# Substitutions in a nanobody modelled against nucleoid-associated protein ENX92_05765

The target was nucleoid-associated protein ENX92_05765 from Armatimonadota.

Target sequence: MSPGFGGRNPFGALGDLNRLVRQAQKMQEDLQAAQEELEQARITASSGGGAVVATVTGKGRLLDLSIRPEVVDSNDVEMLQDLIVTAVREAQTQAEQHAKKRMEEIAGASGMPPGLF

Starting nanobody (VHH), numbered sequentially along the chain: QVQLVESGGGVVQTGDSLMLSCTVSGHTVSTYNTGWFRQTPRKQREFVAAIIRGSSSTIYGNSVKGRFTVSRDNAKNMVYLRMNSLKPEDTAVYFCAVNNSKVVIISDESFYDYWGQGTQVTVSS

Backbone model:
């Protein structure tokens, strides 16, 4: 072993830098994969026993809204609005929680030692 | 106690169609979200498609959108996966699974409470 203080052993200092570069590269790759996972994740929430179903991505972007015709009543638009808002809000809330959890898991699984984050 | 049994798997050629069935016993299928997942030996289980409890709303994984269709028959207590334009990369063991959550990450296998044992689909060139 060539023990030494920083800068005095150039091979040791290069070894430390190479480890840091590899860790940073792996973290960048893991973050990119996590972004794709979030975009491919599908979160659904229903209201009114399935009358309205909202689908969002893991980033909370609304992809689809399914409405059962039986709840479309021009004389009670307020109830339809409430059903839609409920479904969309619940799906987006779950998406926020999912995104936070996935980022924390990816950071922990990146090969970085615990305690660096 | 909910039990799920997949059927309809087999060996087909590229471009063929195949329909898988998921028979649900012990509970009414319409009260569950039903998802289809697939597994190859070398990869994590992949979300394929789902149909939402109490509705006709369906969700598809990007790799199968436009080729696969999921549907539910409440009278027979069954869910179907029709697979069109099959490719060799669709080769996998296909599982159906259910959960009864009103808010769920439908594409995440960890949210599914009951699973079938799977049916093999093999697509040859």
């Amino acid at each position: 072993m060539s023990p030494g203080f920083g800068g005095r052993n150039p091979f040791g200092a290069l070894g430390d830098l190479n480890r840091l570069v590899r860790q940073a590269q792996k973290m960048q790759e893991d973050l990119q994969a996590a972004q794709e996972e979030l975009e491919q994740a599908r979160i659904t929430a229903s209201s009114g026993g399935g009358a309205v179903v909202a689908t969002v991505t893991g980033k909370g972007r609304l992809l689809d809204l399914s409405i059962r015709p039986e709840v479309v009543d021009s004389n009670d638009v307020e109830m339809l609005q409430d059903l839609i808002v409920t479904a969309v809000r619940e799906a987006q809330t779950q998406a926020e929680q999912h995104a936070k959890k996935r980022m924390e898991e990816i950071a922990g699984a990146s090969g970085m030692p615990p305690g660096l984050f | 106690q909910v039990q799920l049994v997949e059927s309809g798997g087999g060996v087909v050629q590229t471009g063929d169609s195949l329909m898988l069935s998921c028979t649900v016993s012990g509970h009414t299928v319409s009260t569950y979200n039903t998802g289809w997942f697939r597994q190859t030996p070398r990869k994590q289980r992949e979300f394929v498609a789902a149909i939402i409890r109490g509705s006709s709303s369906t969700i598809y994984g990007n790799s199968v959108k436009g080729r696969f269709t999921v549907s539910r028959d409440n009278a027979k207590n069954m869910v179907y996966l029709r697979m069109n334009s099959l490719k060799p990369e669709d080769t996998a063991v296909y599982f159906c699974a259910v959960n009864n959550s009103k808010v769920v990450i439908i594409s995440d296998e960890s949210f599914y409470d009951y699973w079938g044992q799977g049916t093999q689909v093999t697509v040859s060139s």

All structures and outcomes were computational predictions, and none was measured in a laboratory.

(1) The substitution F111E, in CDR3, strengthened the modelled interaction, and this variant replaced the starting design as the running best. Both the phenylalanine and the glutamate made only glancing contact with target Q94, while binder S55, over in CDR2, gained a contact with target G50. A charged side chain may suit this peripheral position better than an aromatic ring, but the local contacts did not explain the gain.

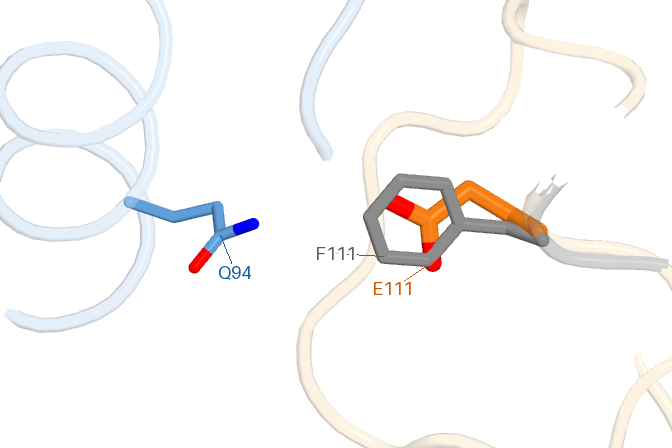
Close-up of F111E with target Q94, showing the old side chain in gray, the new one in orange and the target in blue. These views use one predicted model apiece and draw its polar contacts as dashes; only those that persist from model to model count as bonds in the text.

(2) I59F, in CDR2, was strongly disfavored by the calculation. The isoleucine had rested against target R42 and T44, whereas the phenylalanine met R42 and T55 in a shifted pose. Binder I52 and S55 lost their contacts with target V53 and G50, and the backbone of binder G54 lost its hydrogen bond to target R68. The larger, rigid ring apparently could not be accommodated without unseating much of CDR2.

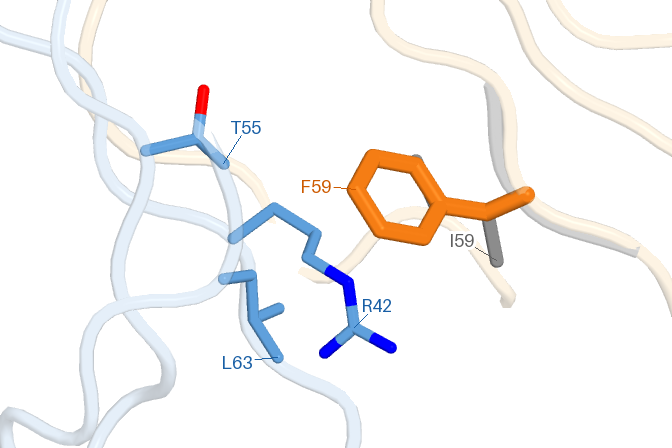
I59F with target R42, T55 and L63, the old binder laid onto the new pose.

(3) With S55D, in CDR2, predicted binding was far weaker. The serine had lain against target G50, and the aspartate variant could not be placed reliably on the target. Because glycine has no side chain, a residue touching it comes close to the main chain, where there may have been too little room or water for a carboxylate.

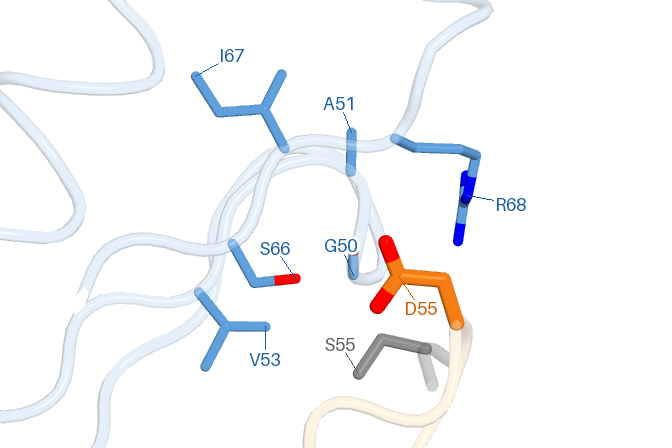
S55D laid onto the earlier design's pose, with target residues including G50, V53 and R68.

(4) V104K, in CDR3, was far inferior to the running best by the score. The valine had formed a backbone-to-backbone hydrogen bond with target T44, but with lysine no dependable binding arrangement emerged. Lysine offers the same backbone groups, so its length or positive charge was the more likely cause.

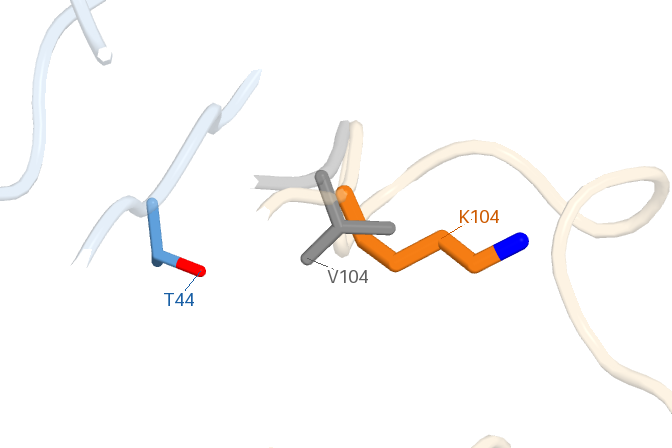
V104K shown beside target T44.

(5) The modelled interaction became much weaker with I59M in CDR2. Like phenylalanine, methionine kept the contact with target R42 but exchanged T44 for T55. Methionine is hydrophobic and close to isoleucine in volume, yet longer and unbranched, which suggested that the position depended on shape as well as nonpolar character.

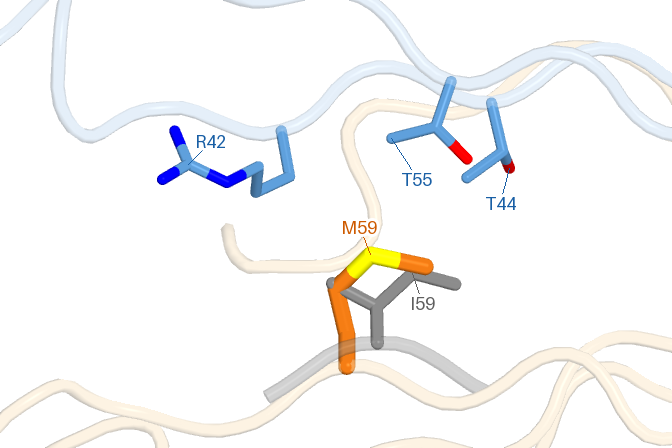
I59M with target R42, T44 and T55.

(6) The calculation heavily disfavored I106D, in CDR3. The isoleucine had paired its backbone with that of target R42 while its side chain lay across R42 and T44. The aspartate variant had no well-defined position on the target. Although a nearby arginine might seem to invite a salt bridge, this site probably needed nonpolar contact with the carbon atoms of the arginine and threonine.

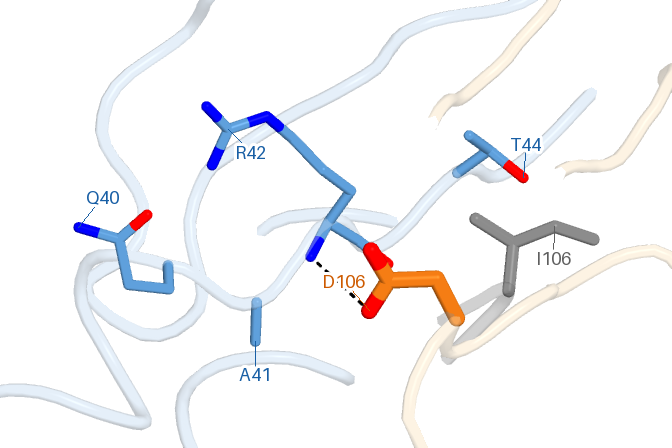
I106D with target Q40, A41, R42 and T44.

(7) S107T, in CDR3, gave stronger predicted binding and joined F111E in the running best. Serine and threonine each formed a hydrogen bond to the backbone of target R42 and nestled against that residue. Threonine retains the hydroxyl and adds a methyl branch that favors an extended backbone, so it may have steadied an existing contact.

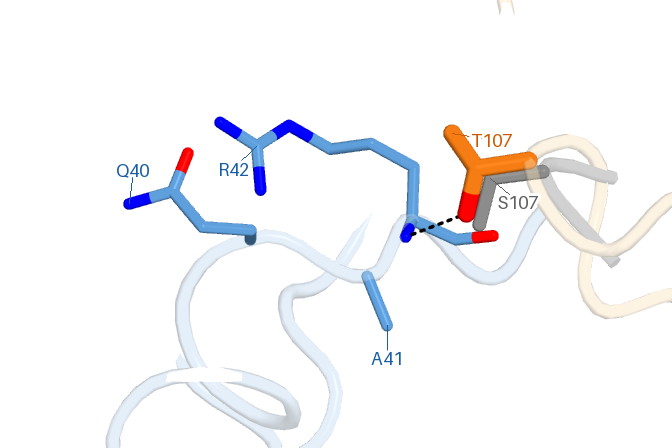
S107T alongside target Q40, A41 and R42.

(8) K102D, in CDR3, left the modelled interaction essentially unchanged and was not carried forward. Both residues made a main-chain hydrogen bond with the backbone of target S46. Tolerance of a full charge reversal implied that this position contributed chiefly through its backbone.

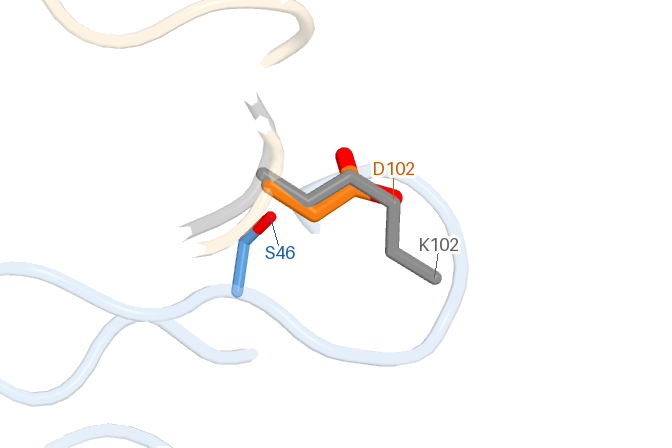
K102D shown beside target S46.

(9) Predicted binding was much weaker after I52K, in CDR2. The isoleucine had covered target T44 and V53, and the lysine variant yielded no trustworthy model of the complex. The methyl groups of threonine and valine can form a small nonpolar patch, which would offer little compensation for burying a charge.

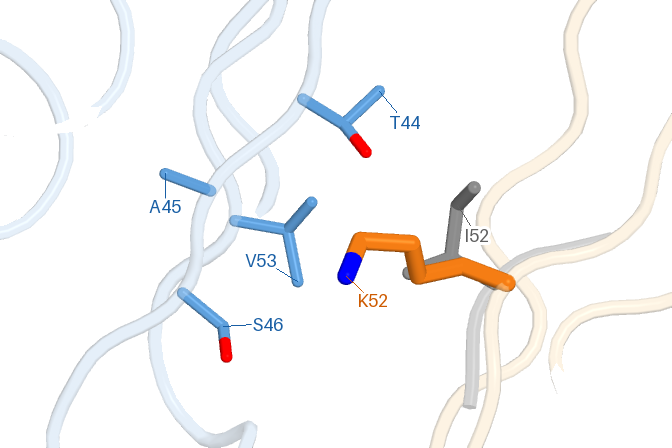
I52K with target T44, A45, S46 and V53.

(10) V104A, in CDR3, was about level with the running best by the score, and valine was retained. Alanine preserved the backbone hydrogen bond with target T44. The two methyl groups of valine therefore seemed dispensable, and the earlier lysine result more likely reflected what lysine added than what it removed.

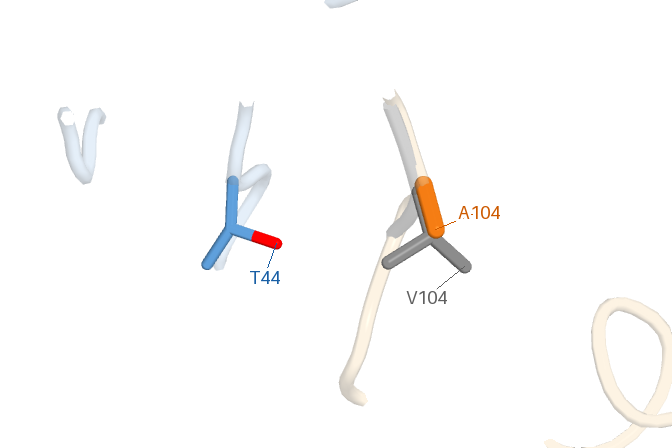
Close-up of V104A with target T44.

(11) I106L, in CDR3, greatly weakened the modelled interaction. Leucine kept the backbone bond with target R42 and the contact with T44, but no longer packed against R42. Binder T107 gained a contact with target A41, while binder S57 lost target V53 and binder I59 lost target T44. The two side chains are isomers, so moving the branch one carbon outward was apparently enough to disturb the fit as far away as CDR2.

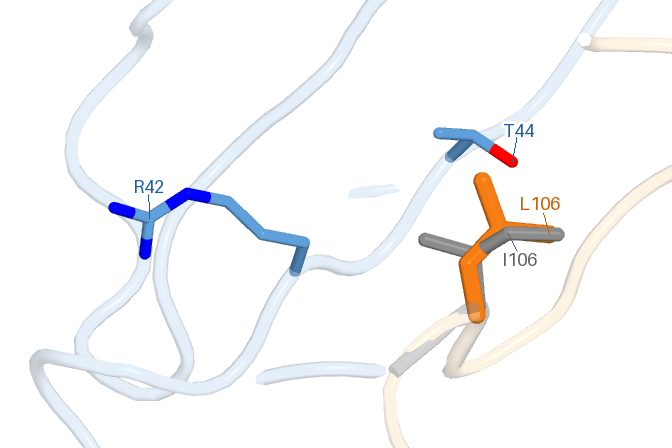
I106L with target R42 and T44.

(12) The CDR2 variant I52Y was far inferior by the score. Where isoleucine had fitted against target T44 and V53, tyrosine left the placement of the binder uncertain. Together with I52K, this suggested that the patch suited a compact aliphatic group and accepted neither a long charged chain nor a bulky ring.

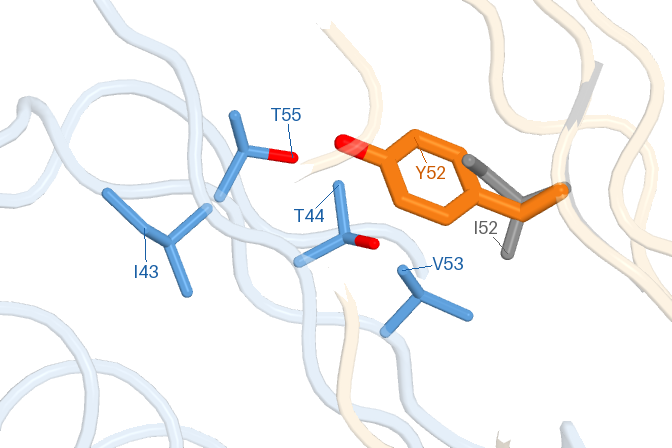
I52Y laid onto the earlier design's pose, with target I43, T44, V53 and T55.

(13) V104Q, in CDR3, was disfavored by the calculation. The backbone hydrogen bond with target T44 persisted, so the contacts did not account for the decline. With alanine neutral, glutamine worse and lysine far worse, the position appeared to disfavor long polar side chains, particularly a charged one.

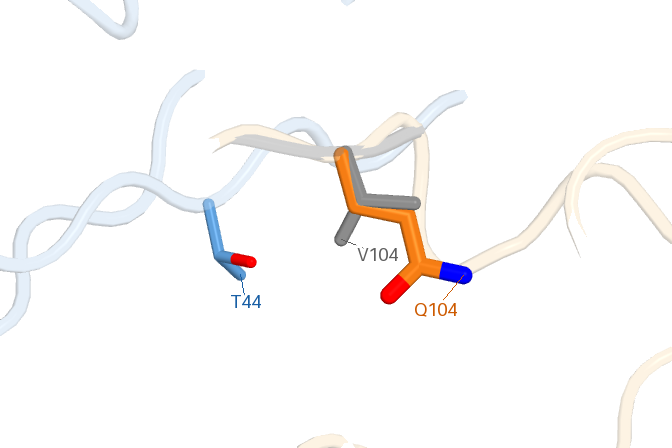
V104Q next to target T44.

(14) I105F, in CDR3, made predicted binding far weaker. The isoleucine had touched both I43 on a target strand and H98 on a target helix, whereas the phenylalanine variant could not be positioned with confidence. As both side chains are hydrophobic, the space between strand and helix was probably the wrong size or shape for a ring.

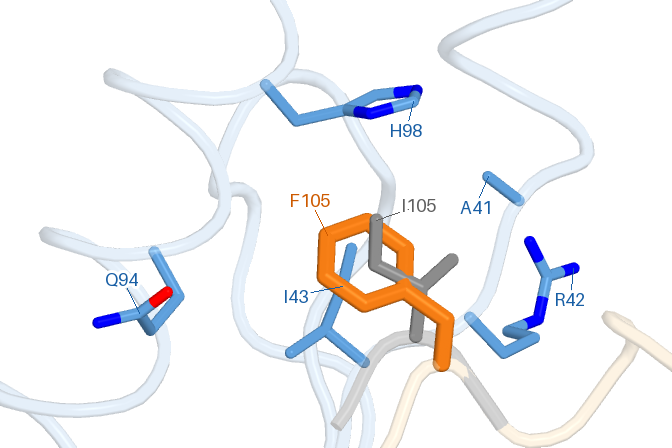
I105F with target residues including I43, Q94 and H98.

(15) With I59T, in CDR2, the modelled interaction was much weaker. Threonine formed a hydrogen bond to target R42, but the packing of isoleucine against R42 and T44 disappeared and the binder adopted a different pose. The polar contact evidently did not make up for that loss. All three replacements tried at this position had given up contact with target T44.

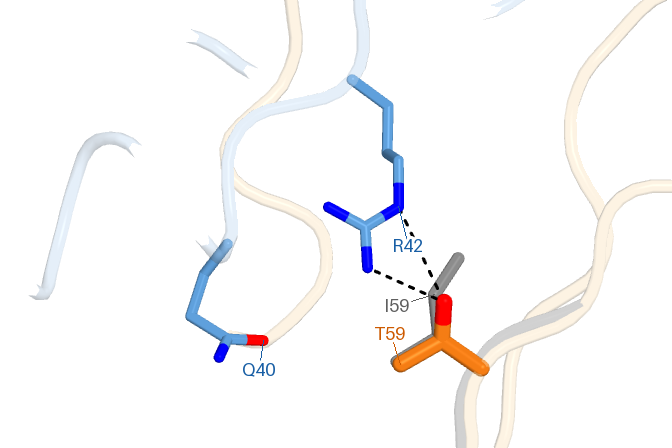
I59T with target Q40 and R42, the old binder laid onto the new pose.

(16) V103W, in CDR3, was strongly disfavored by the calculation. Valine had contacted target A45 on the strand and E90 and Q94 on the helix. Tryptophan kept A45 and Q94 but lost E90, and binder I59 parted from target T44. The large indole may have wedged the surfaces apart, echoing the result for an aromatic ring at binder position 105.

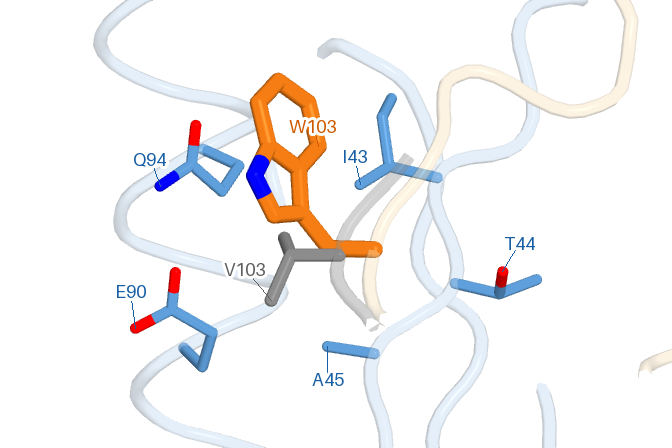
V103W with target residues including A45, E90 and Q94.

(17) S57A, in CDR2, was superior by the score and was added to F111E and S107T in the running best. Both serine and alanine lay against target V53. Removing the hydroxyl left a methyl group facing a hydrophobic valine, which plausibly improved the chemical match without adding bulk.

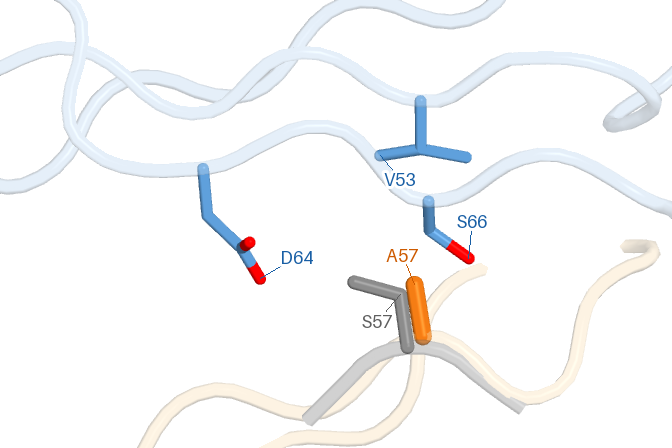
S57A with target V53, D64 and S66.

(18) Predicted binding stayed about the same with G54N, in CDR2, and the running best kept its glycine. The hydrogen bond from the binder backbone to target R68 was present with either residue. Asparagine can adopt some of the turn conformations typical of glycine, which may explain why it was tolerated.

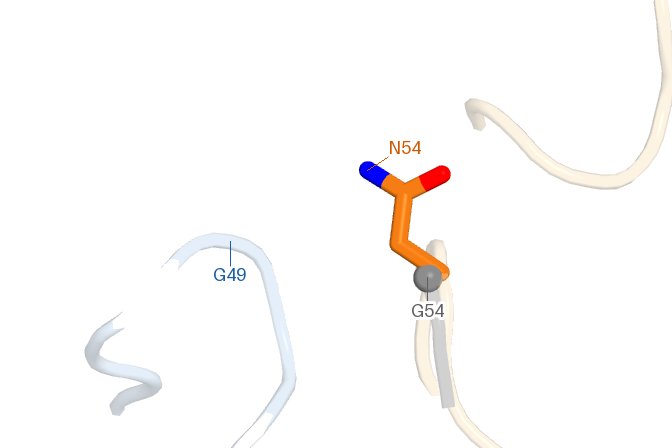
G54N shown beside target G49.

The best design overall was variant 17, which carried S57A, S107T and F111E. It was far superior to the starting design by the score, and its interface was predicted with confidence. It also showed a hydrogen bond from binder framework residue N62 to target Q40, which could not be assigned to any one substitution.

Final sequence: QVQLVESGGGVVQTGDSLMLSCTVSGHTVSTYNTGWFRQTPRKQREFVAAIIRGSSATIYGNSVKGRFTVSRDNAKNMVYLRMNSLKPEDTAVYFCAVNNSKVVIITDESEYDYWGQGTQVTVSS

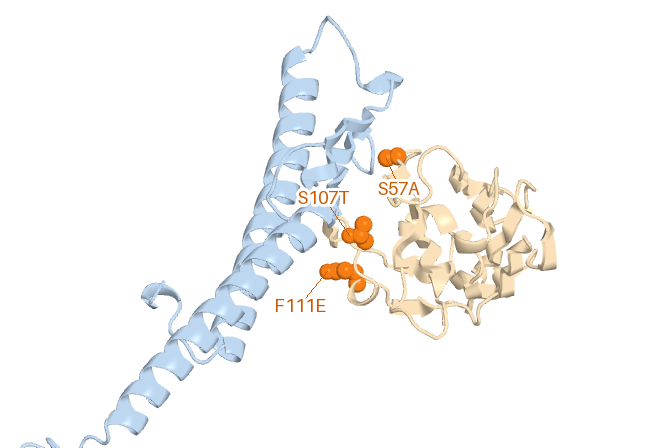
The whole final complex, with the target in pale blue, the binder in pale orange and the side chains that differ from the start as orange spheres.

Against this target, the predictions favored a CDR3 running like an extra strand beside target R42 to S46, with backbone hydrogen bonds from binder positions 102, 104 and 106. Position 102 accepted either charge, while 104 suited a small nonpolar residue, valine or alanine. Compact, branched hydrophobic side chains carried the packing: binder V103 and I105 between the target strand and helix, I106 and I59 on target R42 and T44, and I52 on target T44 and V53.

Around that core, the calculation preferred alanine at binder position 57 against target V53, threonine at 107 against target R42, serine over aspartate at 55, and glutamate over phenylalanine at the peripheral position 111. The substitutions to avoid, by these predictions, were aromatic rings at 52, 59, 103 and 105, lysine at 52, aspartate at 106, threonine at 59, and long polar side chains at 104. Even the conservative I59M and I106L greatly weakened predicted binding, suggesting that the surface around target R42 and T44 called for the particular shape of isoleucine.